How does a protein grip a surface made mostly of β-strands, where small side chains and backbone groups lie among long, charged lysine and arginine? It has to cover the nonpolar patches while giving partners to the polar groups it takes out of water. That is the problem facing a 115-residue nanobody on a copper chaperone from a Betaproteobacteria bacterium.

The target, possibly one domain of the full protein: MKTLVVAIEGMHCDGCAGTIQGLLAVEDGIKASTVSFKEGRARVLYDPAVIGESRIVAAIEKAGYKVVSAA

The starting nanobody: QVQLQESGGGLVQAGGSLRLSCAASGSIANFVFMTWYRQAPGKQREWVATMTSGGSLRYASSVEGRFTLSRDNAKNTVYLQMNSLKPEDTAVYYCNLEGYTDEYWGQGTQVTVSS

Predicted complex (target, then binder):
């Protein structure tokens, strides 16, 4: 298991954070996530044997949010 | 520094229940993930369940509906209530606390479920 910290632009309210958390929750290999509008970050607990960092980033960007960094 | 100590493991018959505790020696107010893992002999460590700082609860499909996470902030303790136990739940159970910059592990507690 690994944790990815993703910095995100374009979150303007708690509703945006909820949308992103919902999108992450449906991905196979993501075990848990927390998304903070105030921090502008998502923290994603994932299984790297099932899903990679690029797929996690792509899911967030597909929803219309810009990923500034992921580590 | 936070130290974690698991307790509540033991021998139980199939269908029985146990409640595991993960007691922290310091504050757990600033965690990101609190996770239970388990490891059976000869197998890789397996994710069991996670509680997020936001209060979301996630469970492995093999335990969903049978295991329940909870916490007591006054005692700095996280609990795993395990019901309807099966022999395949036999493992050492580990508590993990992940903060923003740090990560802590307990030493583990043995759970043995006999048929």
């Amino acid at each position: 298991m690994k944790t990815l910290v993703v910095a995100i632009e374009g979150m303007h309210c708690d509703g945006c954070a909820g949308t992103i958390q919902g999108l992450l929750a449906v991905e196979d290999g993501i075990k848990a996530s927390t998304v903070s509008f105030k921090e502008g970050r998502a923290r994603v607990l994932y299984d790297p044997a099932v899903i990679g960092e690029s797929r996690i980033v792509a899911a967030i960007e597909k929803a219309g949010y810009k990923v500034v960094s992921a580590a | 520094q936070v130290q974690l100590q698991e307790s509540g493991g033991g021998l139980v018959q199939a269908g029985g229940s146990l409640r595991l505790s993960c007691a922290a020696s310091g504050s757990i107010a600033n965690f990101v993930f609190m996770t239970w893992y388990r490891q059976a002999p000869g197998k890789q460590r397996e994710w069991v369940a996670t509680m997020t700082s936001g209060g979301s609860l996630r469970y492995a499909s093999s335990v969903e509906g049978r295991f329940t996470l909870s916490r007591d902030n006054a005692k700095n303790t996280v609990y795993l209530q395990m019901n309807s136990l099966k022999p395949e739940d036999t493992a050492v159970y580990y508590c993990n606390l992940e903060g923003y910059t740090d990560e802590y592990w307990g030493q583990g507690t043995q759970v043995t479920v006999s048929s």

Every structure and binding change here is a computational prediction, not an experimental observation. Residues are numbered sequentially along each chain, without an antibody numbering scheme. All mutations are in the binder, and each trial builds on and is judged against the best design so far, the incumbent.

Q: Phe33 in CDR1 rests against target Ala32, Ser33, Arg43, Val44 and Leu45. Does p.Phe33Leu leave binding intact?

A: No, predicted binding falls sharply, and no reliable pose emerges. Leucine may cover too little of this patch in the starting design.

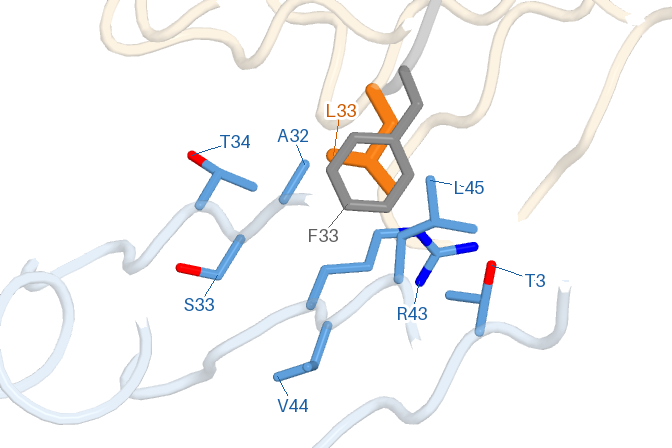
Position 33 in p.Phe33Leu, old side chain gray and new orange, with target residues including Ala32, Arg43 and Leu45 in blue. Here and below, any dashes link polar atoms that lie close in one sampled model; some don't hold up in repeat predictions, and the text doesn't count them.

Q: Thr52 in CDR2 only grazes target Ala32, Ser33 and Thr34. Would p.Thr52Glu help or hurt?

A: Help, the model says, and this becomes the incumbent. Glu52 lies against target Ala32 and hydrogen-bonds to Gln21 and the Ser33 backbone. Its longer side chain probably reaches donors that threonine cannot.

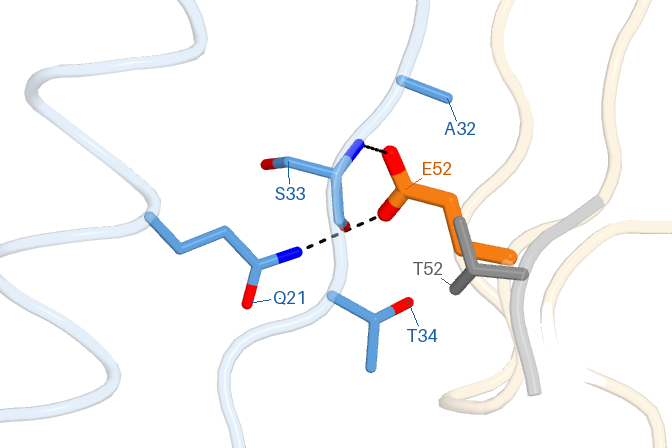
Mutation p.Thr52Glu beside target Gln21, Ala32 and Ser33.

Q: Alongside Glu52, Ser53 brushes target Thr34, while Arg58 touches target Ala32 and hydrogen-bonds to the Lys31 backbone. Does p.Glu52Met/p.Ser53Gln/p.Arg58Trp hurt binding?

A: Yes, modelled binding suffers and the pose shifts. Met52 touches target Ala32, Trp58 meets target Ala32 and Leu45, and Gln53 finds no lasting partner. The nonpolar contacts apparently fail to repay the lost hydrogen bonds.

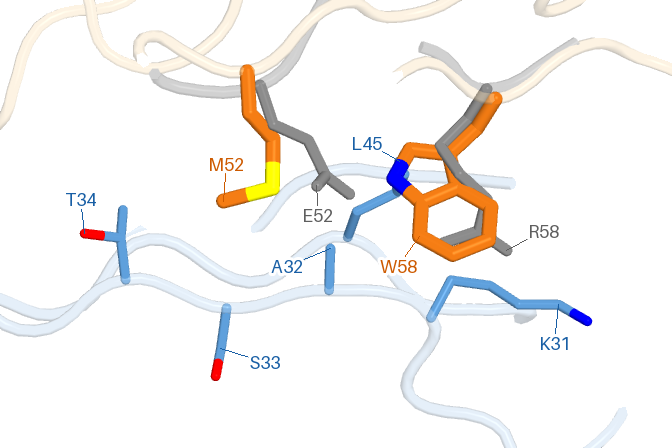
Mutations p.Glu52Met/p.Arg58Trp with target Ala32 and Leu45.

Q: Val32 leans on target Arg43, while Glu52 and Arg58 bond to the target backbone. Does p.Val32Glu/p.Glu52Phe/p.Arg58Trp improve on the incumbent?

A: No, predicted binding declines steeply, with no dependable pose. Bulky rings may suit those backbone groups poorly, though no mutation is isolated here.

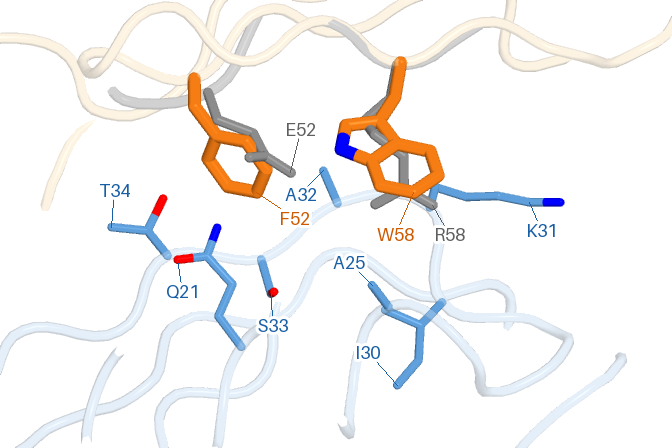
Mutations p.Glu52Phe/p.Arg58Trp with target Gln21, Lys31 and Ser33.

Q: Thr50 and Arg58 both touch target Ala32, and Val32 touches target Arg43. Does binding survive p.Val32Gln/p.Thr50Val/p.Arg58Tyr?

A: No, it is predicted to be badly impaired, and the model cannot place the binder with confidence. Losing the backbone bond made by Arg58 is one possible cause.

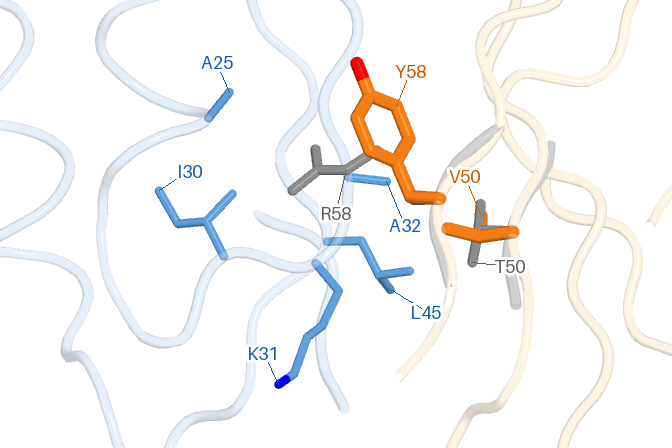
Mutations p.Thr50Val/p.Arg58Tyr with target Lys31, Ala32 and Leu45.

Q: Glu52, Ser53 and Arg58 line the target stretch from Lys31 to Thr34. Would p.Glu52Thr/p.Ser53Arg/p.Arg58His help or hurt?

A: Hurt, and heavily: no convincing complex is predicted. Replacing both hydrogen-bonding side chains plausibly loosens CDR2.

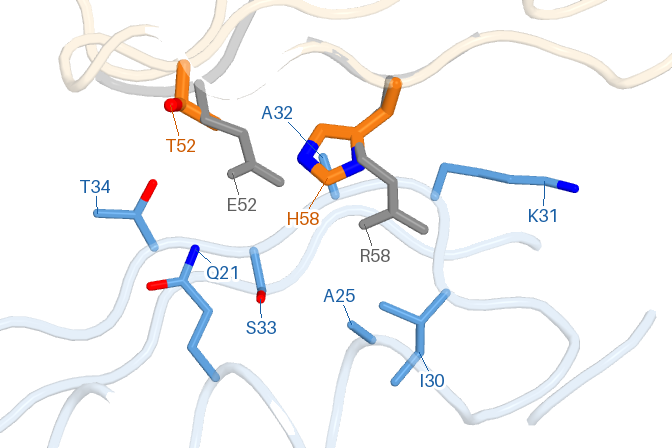
Mutations p.Glu52Thr/p.Arg58His with target Gln21, Lys31 and Ser33.

Q: Glu98 in CDR3 touches and hydrogen-bonds to target Thr3. Before p.Glu98Asp goes on an order sheet, does it hurt binding?

A: Yes, computed binding suffers greatly, and the pose becomes uncertain. Aspartate keeps the charge but is one methylene shorter, so it may fall short of target Thr3.

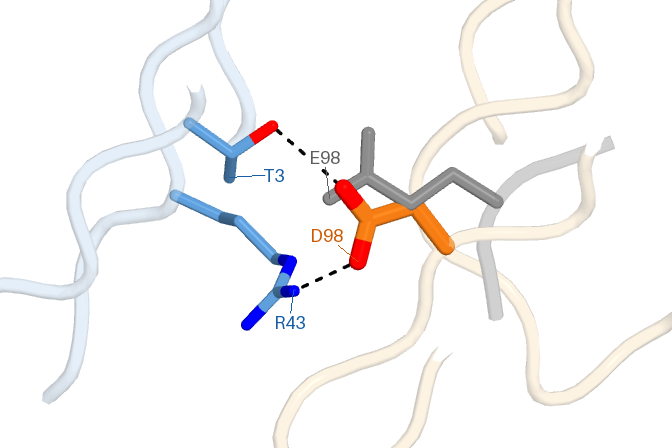
Mutation p.Glu98Asp beside target Thr3 and Arg43.

Q: Phe33 still covers its patch, including target Ala32 and Leu45. With Glu52 present, does p.Phe33Leu beat the incumbent?

A: No, predicted binding again drops sharply, without a settled pose. Glu52 seems unable to compensate for the missing ring.

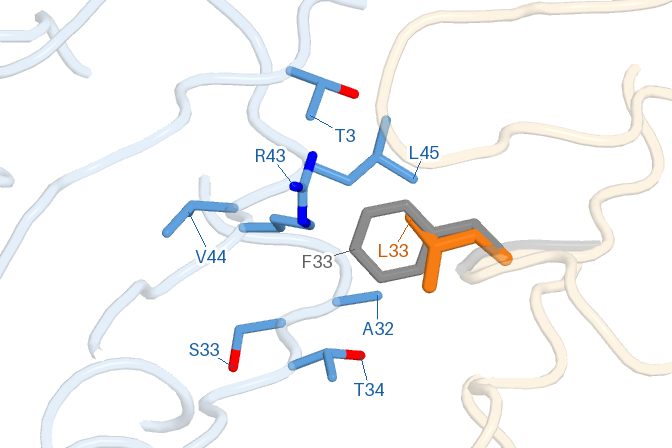
Mutation p.Phe33Leu with target Ala32, Arg43 and Leu45.

Q: Tyr100 lies against target Arg43 and shares a backbone hydrogen bond with it. Does p.Tyr100Phe leave binding intact?

A: No, the prediction is far worse and offers no trustworthy pose. Only a hydroxyl is removed, and the contacts do not explain so large a loss.

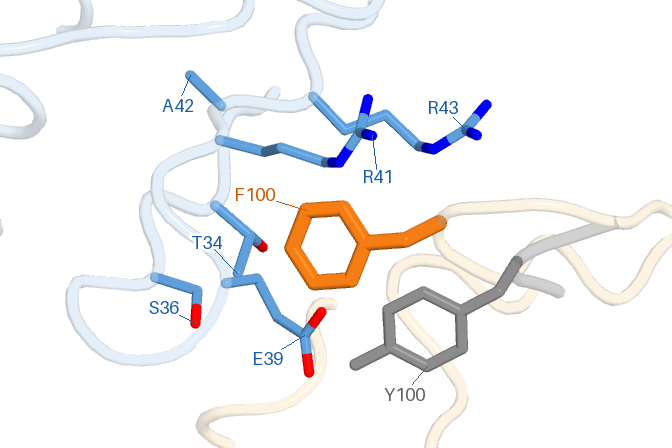
Mutation p.Tyr100Phe beside target Glu39, Arg41 and Arg43.

Q: Ser53 skims target Thr34, while Arg58 and Glu98 hydrogen-bond to target Lys31 and Thr3. Would p.Ser53Tyr/p.Arg58Gln/p.Glu98His help or hurt?

A: Hurt severely, according to the model, which finds no clear docking arrangement. Disturbing polar contacts in two loops at once may be too costly.

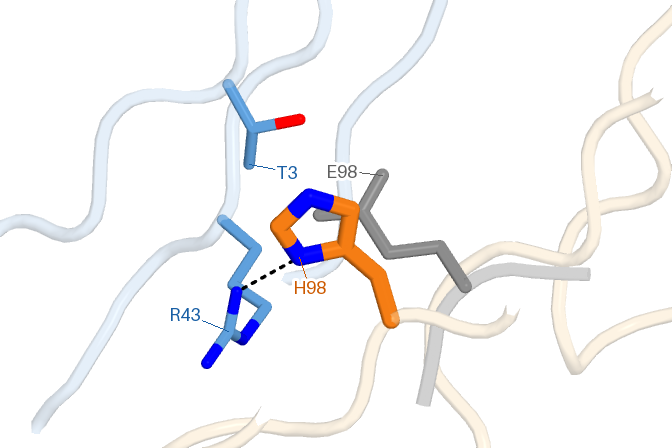
Mutation p.Glu98His beside target Thr3 and Arg43.

Q: Glu52 links target Gln21 and the Ser33 backbone. Does p.Glu52Asp hurt binding?

A: Yes, predicted binding suffers badly, leaving no reliable pose. The shorter acid probably cannot span both partners.

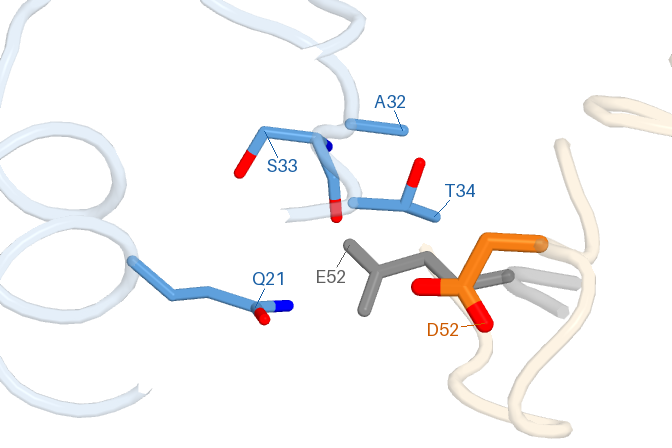
Mutation p.Glu52Asp beside target Gln21 and Ser33.

Q: Asn30 and Phe31 make no lasting target contact, whereas Tyr100 meets target Arg43. Is p.Asn30Ser/p.Phe31Ala/p.Tyr100Phe an improvement on the incumbent?

A: No, computed binding declines steeply and the placement is unresolved. Since p.Tyr100Phe does this alone, we learn little about the CDR1 mutations.

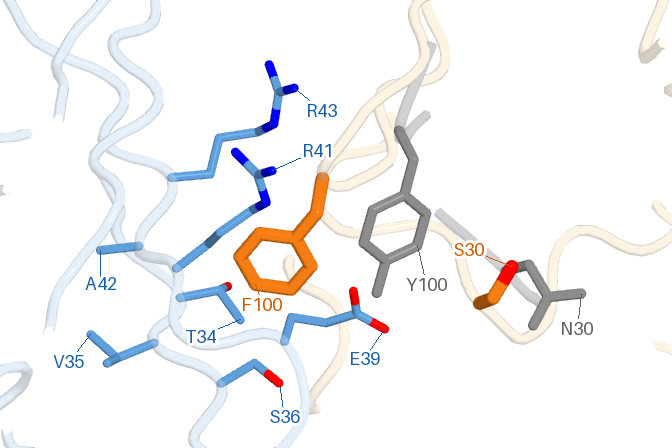
Mutations p.Asn30Ser/p.Tyr100Phe with target Ser36, Glu39 and Arg43.

Q: Glu52 offers its carboxylate to target Gln21 and Ser33. Does p.Glu52Gln preserve binding?

A: No, it is predicted to be far weaker, with no credible pose. Glutamine has the length, so the charge or the second acceptor oxygen likely matters too.

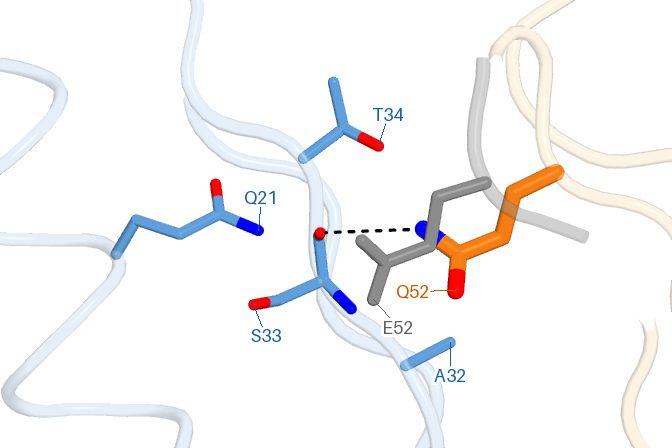
Mutation p.Glu52Gln beside target Gln21 and Ser33.

Q: Tyr100 sits against the positively charged target Arg43. Would p.Tyr100Glu help or hurt?

A: Hurt, by the model's reckoning. Glu100 forms a salt bridge with target Arg43 but lands near target Glu39, and binder Trp47 loses target Met1. Repulsion between the acids, plus the lost ring, may outweigh the bridge.

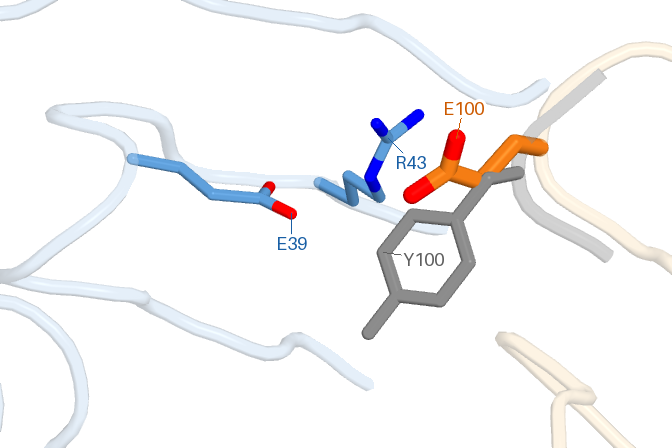
Mutation p.Tyr100Glu beside target Glu39 and Arg43.

Q: Arg58 touches target Ala32 and hydrogen-bonds to the Lys31 backbone. Does p.Arg58Glu hurt binding?

A: Yes, greatly, and no secure pose is predicted. A carboxylate cannot donate a hydrogen bond as arginine does, which may explain the loss.

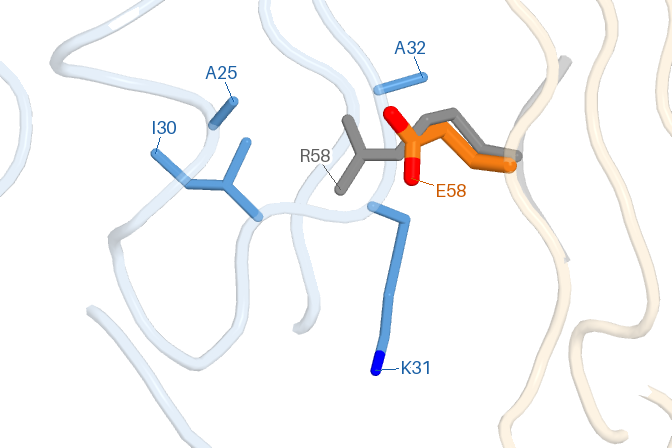
Mutation p.Arg58Glu with target Lys31 and Ala32.

Q: Asn30 and Gly54 have no steady target partners, and Tyr100 rests on target Arg43. Does p.Asn30Ser/p.Gly54Ser/p.Tyr100Met improve on the incumbent?

A: No, predicted binding declines. Neither serine engages, while Met100 keeps the backbone bond and touches target Glu39, Arg41, Ala42 and Arg43. Binder Glu98 gains a salt bridge to target Arg43, but packing is lost between Glu98 and target Thr3, Val32 and target Arg43, and Phe33 and target Val44. Those losses may outweigh the gains.

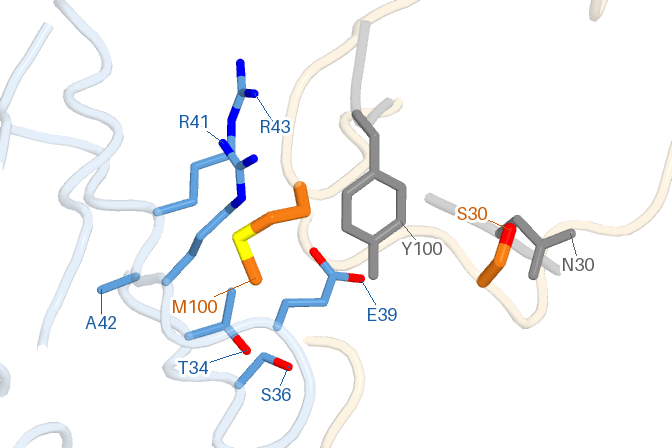
Mutations p.Asn30Ser/p.Tyr100Met with target Glu39, Arg41 and Arg43.

Q: Phe33 reaches from target Ala32 across to Leu45, Ser53 grazes target Thr34, and Tyr100 meets target Arg43. Does p.Phe33Leu/p.Ser53Ala/p.Tyr100Phe leave binding intact?

A: Yes, and predicted binding improves, so all three join Glu52 in the incumbent. Leu33 keeps target Ala32, Ser33 and Arg43 but releases Val44 and Leu45, the latter now touched by binder Trp47. Binder Ala53 and Val32 each gain packing and a backbone hydrogen bond with target Thr34. Phe100 spreads over target Ser36, Glu39, Arg41, Ala42 and Arg43.

Two of these mutations fare very badly alone. Together with Ala53 they may let the binder settle closer to target Thr34, but p.Ser53Ala is not tested alone and cannot take sole credit.

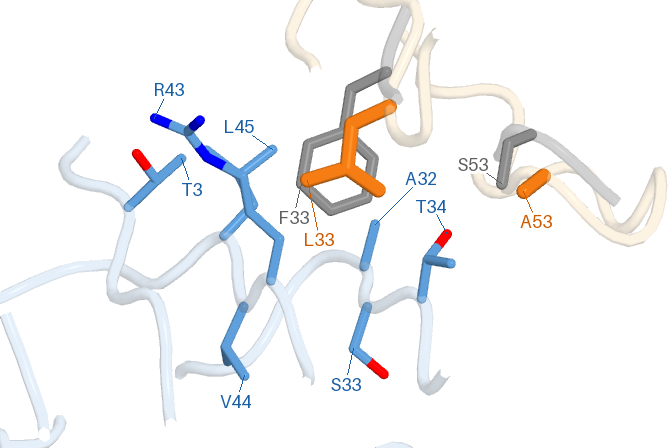
Mutations p.Phe33Leu/p.Ser53Ala with target Ala32, Thr34 and Arg43.

Q: Glu98 now touches target Thr3 and forms a salt bridge with target Arg43. Would p.Glu98Asp help or hurt here?

A: Help, the model predicts, and Asp98 enters the incumbent. It lets go of target Thr3 but keeps the packing and bridge with Arg43. The reversal from trial 7 suggests that the shorter acid fits once its polar partner is the arginine instead of the threonine.

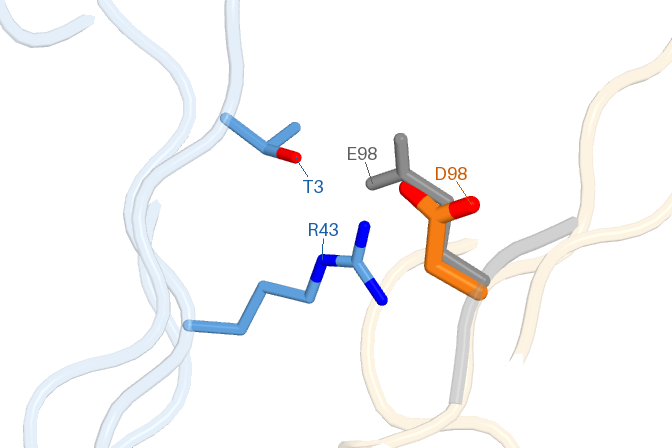
Mutation p.Glu98Asp beside target Thr3 and Arg43.

Q: Val32 nestles against target Thr34 and Arg43, with a backbone hydrogen bond to the former. Does p.Val32Leu hurt binding?

A: Yes, predicted binding suffers severely, with no well-defined pose. Leucine's extra length may push the backbone away from target Thr34.

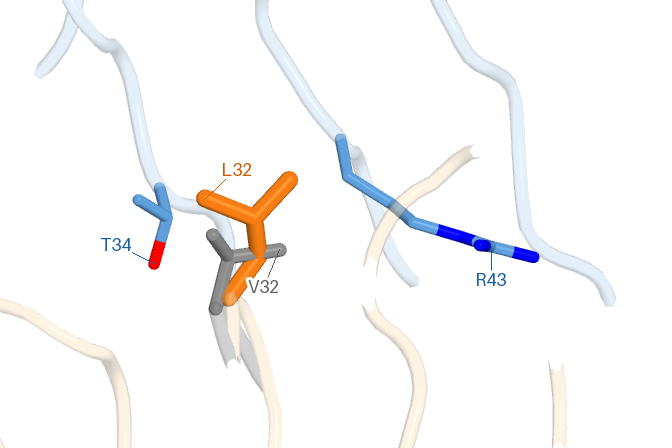
Mutation p.Val32Leu with target Thr34 and Arg43.

The best design overall comes from trial 18 and carries p.Phe33Leu/p.Thr52Glu/p.Ser53Ala/p.Glu98Asp/p.Tyr100Phe. Its interface is modelled with confidence, and it is predicted to bind far better than the start.

Its sequence: QVQLQESGGGLVQAGGSLRLSCAASGSIANFVLMTWYRQAPGKQREWVATMEAGGSLRYASSVEGRFTLSRDNAKNTVYLQMNSLKPEDTAVYYCNLDGFTDEYWGQGTQVTVSS

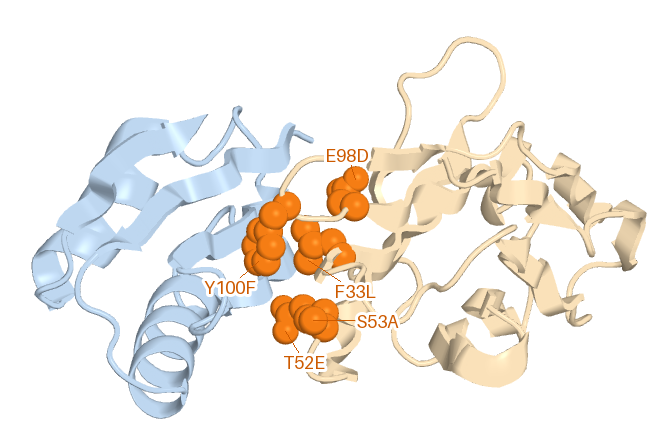
The final complex, target pale blue and binder pale orange, with side chains that differ from the start as orange spheres.

So what does this target want? The predictions favor a binder that surrounds target Arg43, with salt bridges from binder Asp98 and Glu103, backbone hydrogen bonds involving Gly99 and Asp102, and nonpolar cover from Val32, Leu33 and Phe100. They also favor glutamate at binder position 52, reaching target Gln21 and Ser33, and compact residues at binder positions 32 and 53 against target Thr34. Binder Tyr37 and Trp47 cover target Met1, while Thr50 and Arg58 rest on target Ala32.

The predictions argue against shortening or neutralizing binder Glu52, enlarging Val32, or placing an acid at position 58 or 100. They favor Leu33 and Phe100 only in the combination with Ala53, and Asp98 only after that, so a mutation that fails in one setting deserves another look when its neighbours change.